User: The target is alkylmercury lyase from Chloroflexota, possibly one domain of it.
Target sequence: MNDTLLWQTRTFVYSHFADTTHPPSVDETAAHFNITTNEASGLYKELHNRHAFFLEPETLTIRMANPFSGIPTDFKVHANGKTYFANCAWDMLGIPAALHCDAVIDAVCTESNETVKLEVKNGNIYALGGVPAAEDGDGSSLLVHFPLPFARWYDDLVFT
Starting binder sequence: NKIYEALDRALKRIRKLRKKAIKVEDEETRFQLLFAADDFEYELQKIARKNGYRLNKFGYLVPQ

Predicted complex (target, then binder):
């Protein structure tokens, strides 16, 4: 198919998510590119078939475009005065990367019901009330014991 | 289990790339890196499923 327009559509979906916290509808995408609704639907279906994002089959609503979730999850990312939802713990860093901005990350560990807070500041990651962030030169931190699943995830972030 | 370890290591490398992407100022380059990481992770997930694994919500391989 037209790979340039597919790439532009994938980029627009992510930019729209970044600007609004929600995916664009087929109609919004059609208006953005000045194409028919039928053409925009075709672009969405092709991107779904390439696994760039996940569509609800009947409505063609974007349910998931990693790192963004189109529905609420336990993995919240606060940035630019907005709240985004990630699909998993690792996607919580994908959102600040897509936004290229500072963020506060709130997640709930369903095993312990404990909240884990992280801060992304100037491209560095800090635990808020937790284990220190990566050693990329900015070591101000508090020591807190993470719940076990998040502790492993945090160690992988810091020491990889 | 060697297959588990290989998949886990590859997934960790993808996630390290995402962490580094936070610092990339050029939007087009940043999105290219993020899209490539997502596409490769999807392929790794297919291999994981063929070998009896899936990703949990924390992004770790667990038995299916």
């Amino acid at each position: 198919m037209n790979d340039t327009l597919l790439w532009q559509t994938r980029t627009f979906v992510y930019s729209h998510f970044a600007d609004t916290t929600h995916p664009p509808s087929v109609d919004e995408t059609a208006a953005h590119f000045n194409i028919t609704t039928n053409e925009a639907s075709g672009l969405y279906k092709e991107l779904h078939n390439r696994h760039a994002f996940f569509l609800e089959p009947e409505t063609l609503t974007i349910r998931m475009a990693n790192p963004f979730s189109g529905i609420p999850t336990d993995f919240k990312v606060h940035a630019n005065g907005k709240t985004y939802f990630a699909n998993c713990a690792w996607d919580m860093l994908g959102i600040p990367a897509a936004l290229h901005c500072d963020a506060v990350i709130d997640a709930v560990c369903t095993e312990s019901n404990e909240t884990v807070k992280l801060e992304v500041k100037n491209g560095n990651i800090y635990a808020l009330g937790g284990v220190p962030a990566a050693e990329d030169g900015d070591g101000s931190s508090l020591l807190v014991h993470f719940p076990l699943p998040f502790a492993r995830w945090y160690d992988d972030l810091v020491f990889t | 289990n060697k297959i588990y370890e290989a998949l886990d290591r590859a997934l960790k490398r993808i996630r390290k790339l995402r962490k580094k992407a936070i610092k990339v100022e050029d939007e087009e380059t940043r999105f290219q890196l993020l899209f490539a990481a997502d596409d490769f992770e999807y392929e790794l997930q297919k291999i994981a499923r063929k070998n009896g694994y899936r990703l949990n919500k924390f992004g770790y391989l667990v038995p299916q």
Every structure and every binding outcome discussed here is a computer prediction, not a laboratory measurement. What would you expect if E27R/D38L/Y60R were applied to the binder and then tested against the target?

Reply: Expect stronger binding, by prediction. All three swaps are carried into the parent sequence. On helix 2, the binder's Glu27 touches nothing steadily, while Arg27 rests against the target's Ser15 and forms a salt bridge with its Asp19. Asp38, also on helix 2, only grazes the target; Leu38 settles against Asn66. On strand 2, Tyr60 gives up hydrogen bonds to Asp156 and to the backbone of Arg152 and Trp153, and Arg60 merely brushes Trp153. The pose shifts too. The new charge pairing at Asp19 may help, but the three swaps are not separated.

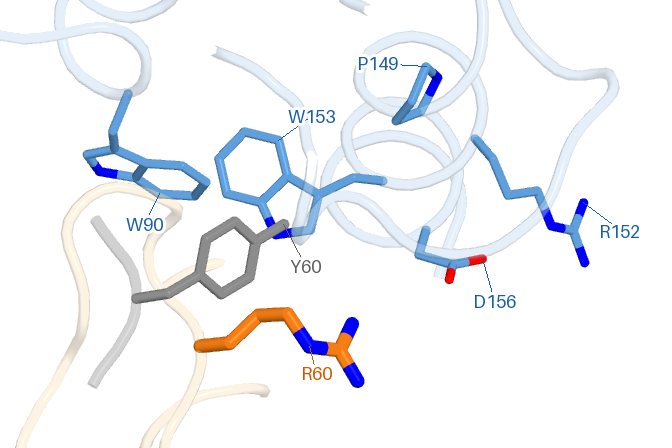
Close-up of Y60R, with the old side chain in gray, the new one in orange, and the target's Trp90, Pro149, Arg152, Trp153 and Asp156 in blue. Here and below, any dashes link polar atoms that lie close in one sampled model; a bond that most other predictions lack is treated as absent in the text.

User: Would you be so kind as to tell me whether the V24F/D39E design binds the target more tightly or more loosely than the parent sequence does?

Reply: Far more loosely, according to the prediction, so the parent sequence stays. In the loop after helix 1, the binder's Val24 makes a backbone hydrogen bond to the target's His100; Phe24 only skims that residue. On helix 2, Glu39 keeps Asp39's salt bridge with the target's Arg10, as its matching charge allows. The pose also moves, costing Arg15 its contact with Trp90 and Glu25 its contact with His100. The lost contacts may matter, but the pair cannot say which swap does the harm.

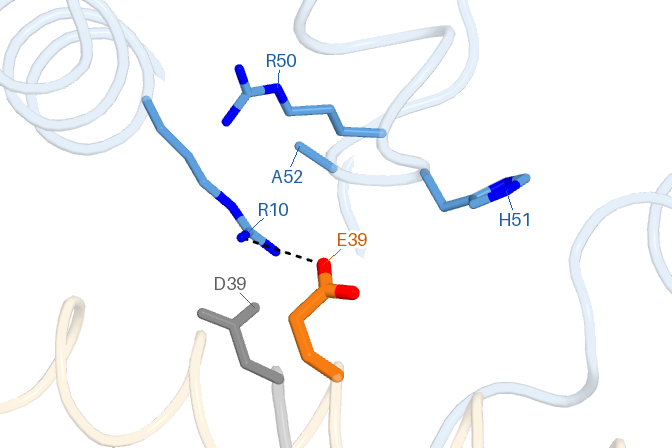
Close-up of D39E beside the target's Arg10, Arg50, His51 and Ala52.

User: Claim: the R27Y design and the parent sequence bind the target about equally. True or false?

Reply: False; the design is predicted to bind far worse, and Arg27 is kept. This swap stands alone, so it is informative. Arg27, on the binder's helix 2, touches the target's Ser15 and pairs with the negative charge of Asp19. Tyr27 leans on Thr11 instead, and the pose shifts. The likely reason is that tyrosine, being neutral, cannot replace the salt bridge.

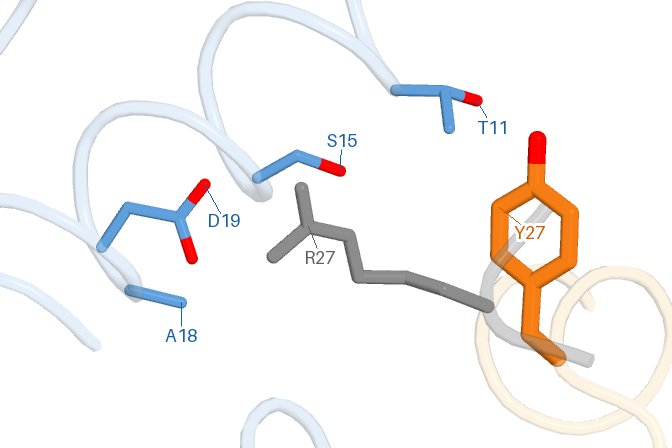
Close-up of R27Y beside the target's Thr11, Ser15, Ala18 and Asp19.

User: Can I order I22V/R30A without worrying about losing binding?

Reply: No, binding likely drops in the model's view, and neither swap is kept. On helix 1, Val22 preserves what Ile22 does: it sits against the target's Ala97, now Ala98 as well, and keeps the backbone hydrogen bond to His100. On helix 2, Arg30 loses more. Its side chain hydrogen-bonds to the backbone of Ala98 and lies against Ala98 and His100, whereas Ala30 has no steady contact. Alanine is probably too small and nonpolar to stand in for arginine here, though the pair leaves that unproven.

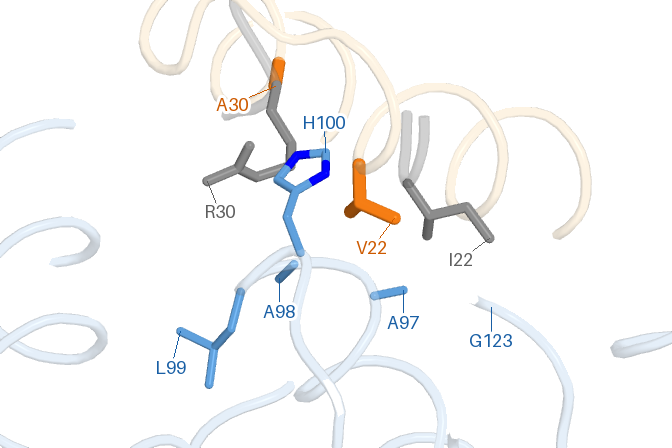
Close-up of I22V and R30A beside the target's Ala97, Ala98, Leu99, His100 and Gly123.

User: If you have time, could you check for me whether Q32N gives the target a stronger partner than the parent sequence?

Reply: No, an equivalent one is predicted, and the parent sequence is unchanged. Gln32, on the binder's helix 2, touches the target's Trp7, and so does Asn32. Both side chains are polar and uncharged, and keeping the same neighbor probably explains why so little changes.

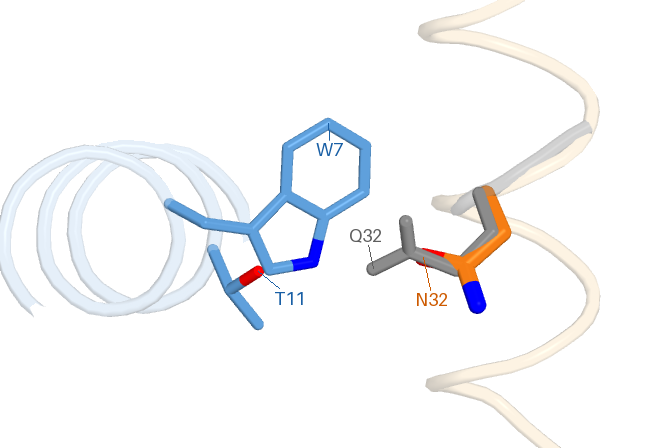
Close-up of Q32N beside the target's Trp7 and Thr11.

User: With respect to the target, does the K19E/F31V/F35N design bind more tightly than the parent sequence?

Reply: No; binding is predicted to be far weaker, and none of the three swaps is kept. Lys19, on helix 1, just grazes the target's Thr160. The two helix 2 phenylalanines do more: Phe31 nestles against Tyr14, Ser15 and Ala98, and Phe35 against Trp7, Arg10, Thr11 and Tyr14. The modelled placement of the new design is too uncertain to read its contacts. Trimming two aromatic side chains at once may well hurt, but the swaps are not isolated.

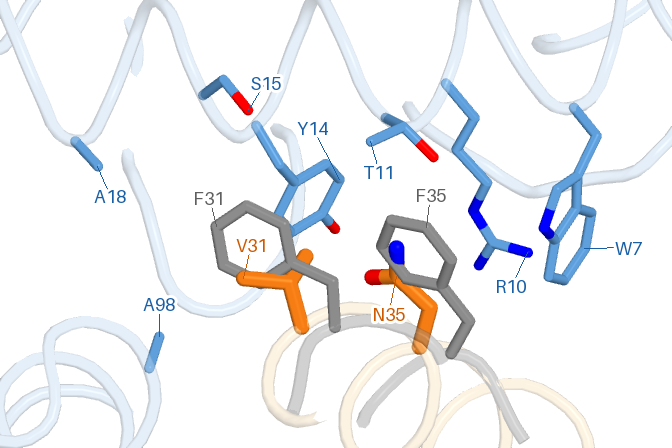
F31V and F35N laid onto the earlier design's pose, beside the target's Trp7, Arg10, Thr11, Tyr14, Ser15, Ala18 and Ala98.

User: What would you expect if F35E were applied to the binder and then tested against the target?

Reply: Expect weaker binding, going by the prediction; Phe35 stays. Here position 35 is changed alone. Glu35 still touches the target's Trp7, Arg10 and Tyr14 but loses Thr11, and the pose shifts so that the binder's Arg15 leaves Trp90 and Glu25 leaves His100. A charged side chain is probably a poor substitute for an aromatic one in this spot, even with Arg10 close by.

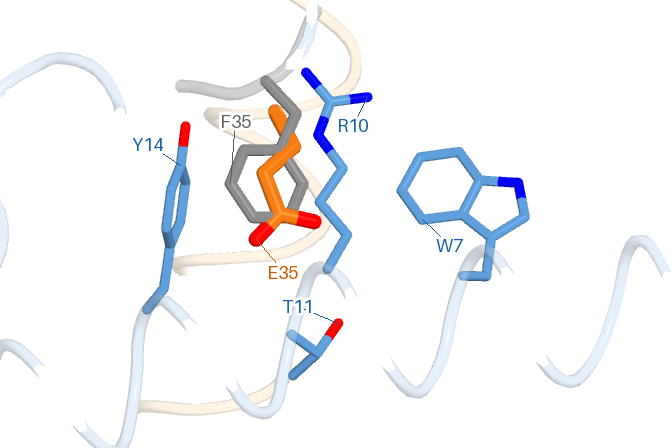
Close-up of F35E beside the target's Trp7, Arg10, Thr11 and Tyr14.

User: Would you be so kind as to tell me whether the I47A/K57G design binds the target more tightly or more loosely than the parent sequence does?

Reply: More tightly, the prediction says, and both swaps join the parent sequence. Position 47, on helix 2, has no steady contact with the target before or after. Lys57, in the loop between the two strands, only brushes the target's Cys88 and Trp90, while Gly57 gains a backbone-to-backbone hydrogen bond with Trp90. That bond may contribute, but I47A is not ruled out as the source of the gain.

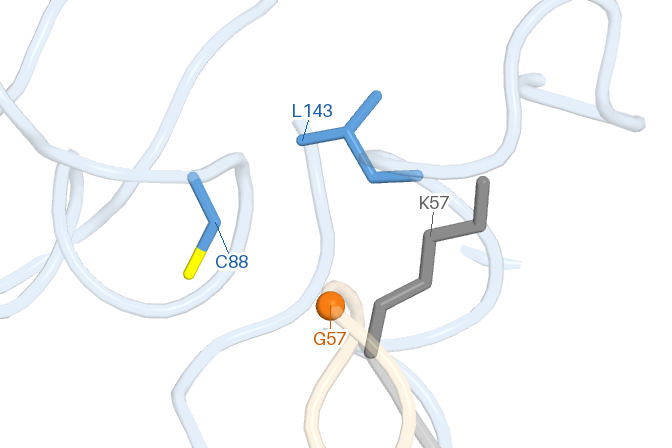
Close-up of K57G beside the target's Cys88 and Leu143.

User: Claim: the I22A design and the parent sequence bind the target about equally. True or false?

Reply: False; the design is predicted to bind better, and Ala22 is carried forward. Ile22 and Ala22, on the binder's helix 1, are described by the same contacts: each sits against the target's Ala97 and makes a backbone hydrogen bond to His100. The contacts therefore don't explain the gain. They show only that the smaller side chain gives up none of the listed interactions.

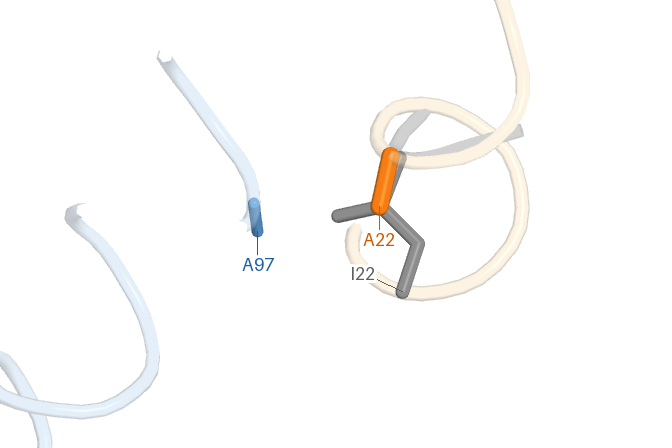
Close-up of I22A beside the target's Ala97.

User: Can I order F35D/D39E without worrying about losing binding?

Reply: No, binding likely drops a long way, by prediction, and the parent sequence stands. On helix 2, Asp35 keeps contact with the target's Trp7 and gains a salt bridge with Arg10, but loses Thr11 and Tyr14. Glu39, one turn along, gives up Asp39's salt bridge with Arg10 and only grazes Arg50. In effect one charge pairing replaces another while aromatic contact is lost, which may explain the drop. The two swaps cannot be told apart.

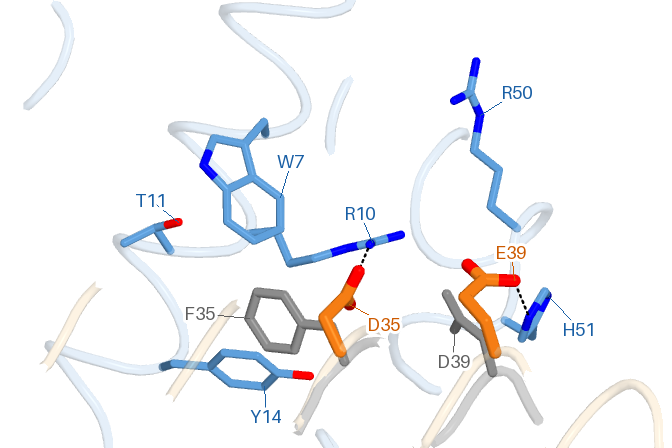
Close-up of F35D and D39E beside the target's Trp7, Arg10, Thr11, Tyr14, Arg50 and His51.

User: If you have time, could you check for me whether R18Y/E25M gives the target a stronger partner than the parent sequence?

Reply: No, an equivalent one is expected from the prediction, and neither swap is adopted. On helix 1, Tyr18 lies against the target's Trp90 just as Arg18 does. In the following loop, Met25 touches His100 just as Glu25 does. Both contacts survive a large change in chemistry, which probably accounts for the level result.

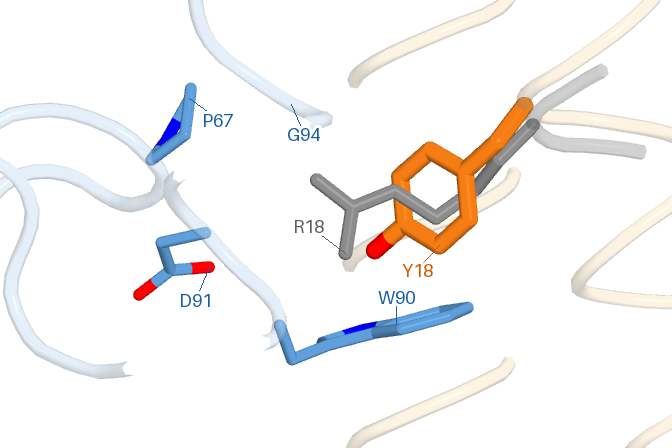
Close-up of R18Y beside the target's Pro67, Trp90, Asp91 and Gly94.

User: With respect to the target, does the Q32V/R60K design bind more tightly than the parent sequence?

Reply: No, binding is predicted to be essentially unchanged, and the parent sequence keeps Gln32 and Arg60. In the parent's present pose, Arg60 on strand 2 hydrogen-bonds to the backbone of the target's Pro149 and Arg152 and forms a salt bridge with Asp156. Lys60 loses all of that and only skims Leu157 and Thr160. Val32, on helix 2, makes firmer contact with Trp7 than Gln32 does. That nonpolar contact might offset the loss, or Arg60's contacts might count for little; the pair doesn't settle it.

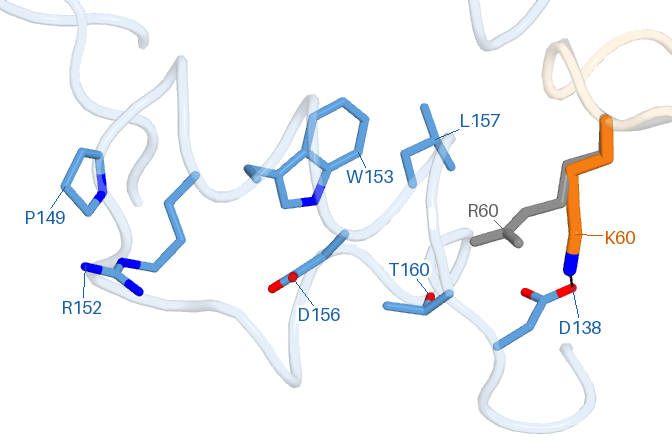
Close-up of R60K beside the target's Asp138, Pro149, Arg152, Trp153, Asp156, Leu157 and Thr160.

User: What would you expect if D8E/Q45R were applied to the binder and then tested against the target?

Reply: Expect stronger binding, on the model's evidence; both swaps enter the parent sequence. Position 8, on helix 1, has no steady contact with the target either way. On helix 2, Gln45 touches nothing, but Arg45 reaches the target's Tyr154 and Phe159. Around Trp90, the binder's Glu41 and Leu55 gain contact and Arg18 gains a hydrogen bond to the backbone, while Arg15 drops away. Arginine's longer side chain probably helps it reach the two aromatic residues, though D8E came along with it.

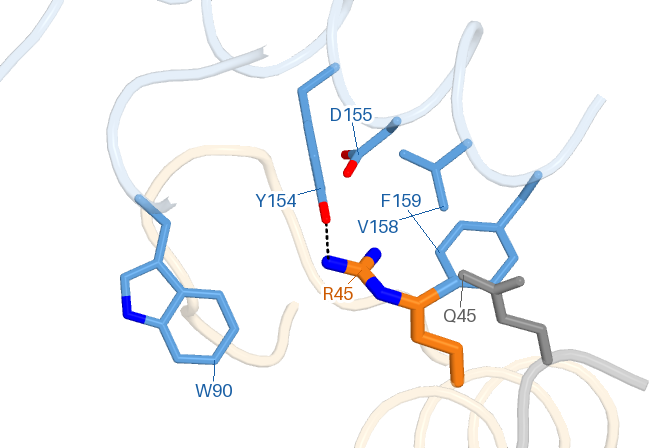
Close-up of Q45R beside the target's Trp90, Tyr154, Asp155, Val158 and Phe159.

User: Would you be so kind as to tell me whether the L34E design binds the target more tightly or more loosely than the parent sequence does?

Reply: More loosely, by prediction, so Leu34 remains. This is a lone swap on the binder's helix 2. Leu34 rests against the target's Tyr14; Glu34 has no steady contact. The pose shifts, and Arg18 loses both its contact with Trp90 and its hydrogen bond to that residue's backbone. A charged side chain is likely ill suited to a place where a nonpolar one meets an aromatic ring.

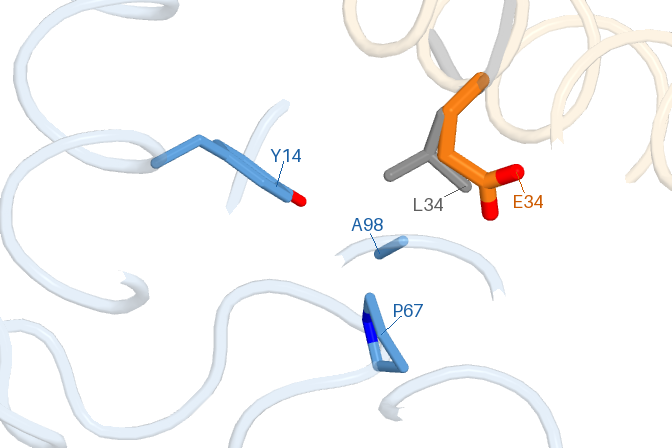
Close-up of L34E beside the target's Tyr14, Pro67 and Ala98.

User: Claim: the E25K/R54Y design and the parent sequence bind the target about equally. True or false?

Reply: True, about equally, as far as the prediction goes, and the parent sequence stays as it is. In the loop, Lys25 touches the target's His100 as Glu25 does, despite the reversed charge. On strand 1, Arg54 sits near the target's Arg152, a like charge; Tyr54 removes that clash but makes no steady contact of its own. Arg18 loses its hydrogen bond to Trp90's backbone. Relief and loss may roughly cancel.

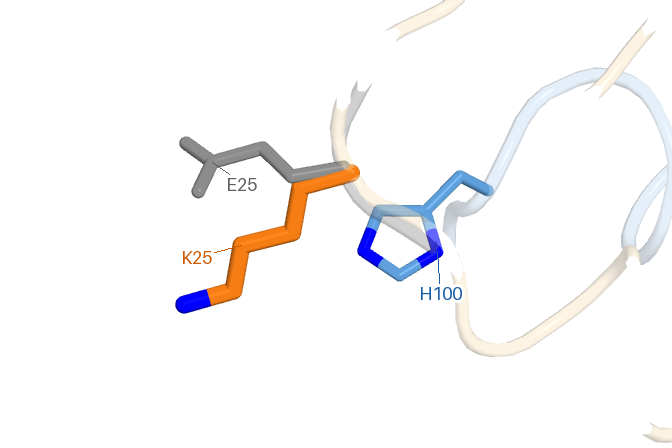
Close-up of E25K beside the target's His100.

User: Can I order E25S/F31A/L34F without worrying about losing binding?

Reply: No, a large drop in binding is predicted, and all three swaps are left out. Ser25 only grazes the target's His100. On helix 2, Ala31 keeps Phe31's contact with Tyr14 but loses Ser15, while Phe34 leaves Tyr14 for Pro67, Gly94 and Ala98. The pose shifts, and Arg27 no longer touches Ser15. Smaller side chains at 25 and 31 probably cover less of the target, but no single swap can be blamed.

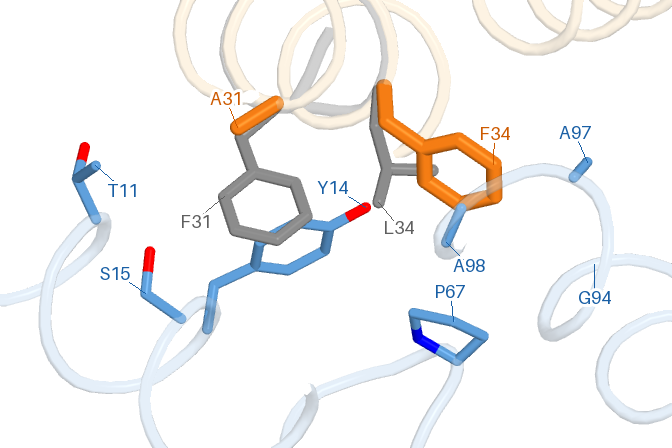
Close-up of F31A and L34F beside the target's Thr11, Tyr14, Ser15, Pro67, Gly94, Ala97 and Ala98.

User: If you have time, could you check for me whether L38F/E41D/R54M gives the target a stronger partner than the parent sequence?

Reply: No, a much weaker one is predicted, and the parent sequence is kept. On helix 2, Phe38 holds Leu38's contacts with the target's Tyr14 and Asn66 and adds Pro67. Asp41 loses Glu41's contact with Trp90, perhaps because it is shorter. Met54, on strand 1, removes the like charge near Arg152 but finds no steady contact. The pose shifts, and Leu34 trades Tyr14 for Ala98. The contacts don't show which swap costs the most.

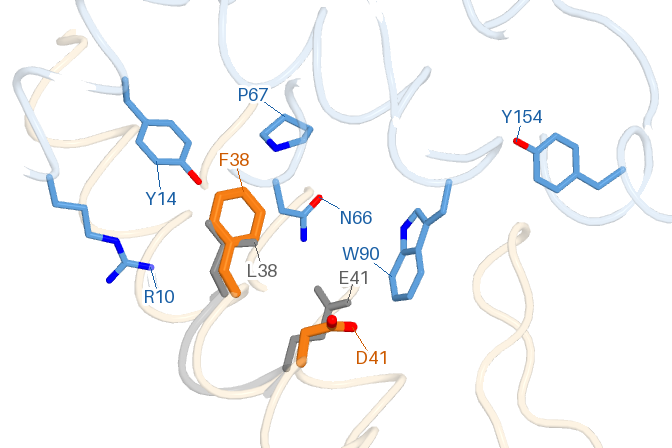
Close-up of L38F and E41D beside the target's Arg10, Tyr14, Asn66, Pro67, Trp90 and Tyr154.

User: Which design is the overall best, and how does it compare with the start?

Reply: The best is the parent sequence as it now stands, carrying D8E, I22A, E27R, D38L, Q45R, I47A, K57G and Y60R. It is predicted to bind far better than the starting design.
Final binder sequence: NKIYEALERALKRIRKLRKKAAKVEDRETRFQLLFAALDFEYELRKAARKNGYRLNGFGRLVPQ

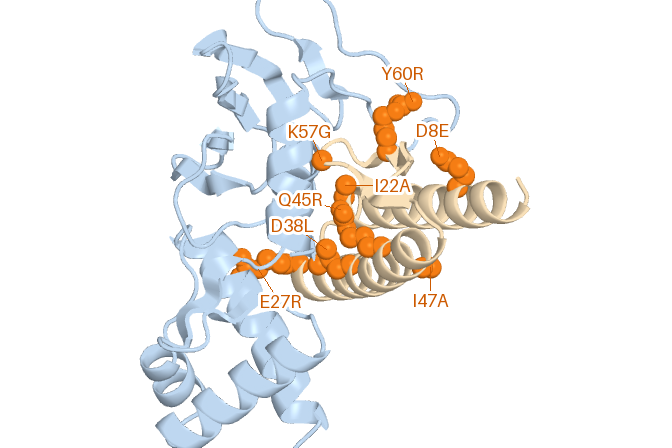
The whole final complex, with the target in pale blue, the binder in pale orange, and the side chains that differ from the start as orange spheres.

User: So what does this target want from a binder?

Reply: The predictions favor a helix 2 that mixes nonpolar contact with well-placed charge. The clearest lessons come from swaps made alone. Position 27 wants arginine, to pair with the target's Asp19; tyrosine fails badly there. Position 35 wants phenylalanine, near Arg10, Thr11 and Tyr14; glutamate is worse, and aspartate and asparagine appear only in losing combinations. Position 34 wants a nonpolar side chain such as leucine beside Tyr14, not glutamate. On helix 1, position 22 favors small alanine over isoleucine beside Ala97.

Other preferences are less certain because the swaps came in groups. Leu38, Arg45 and Gly57 each arrived in a winning set. Keeping Arg30 by Ala98 and His100, Phe31 by Tyr14 and Ser15, Asp39 by Arg10, and Glu41 by Trp90 looks prudent, since changes there appear only in losing sets.

Some positions look forgiving. Position 32 accepts asparagine, and valine in a neutral pair. Tyrosine or arginine at 18, methionine or lysine at 25, and lysine at 60 also came through in neutral pairs. Above all, the predictions advise against putting acidic side chains at 34 or 35, or giving up the positive charge at 27.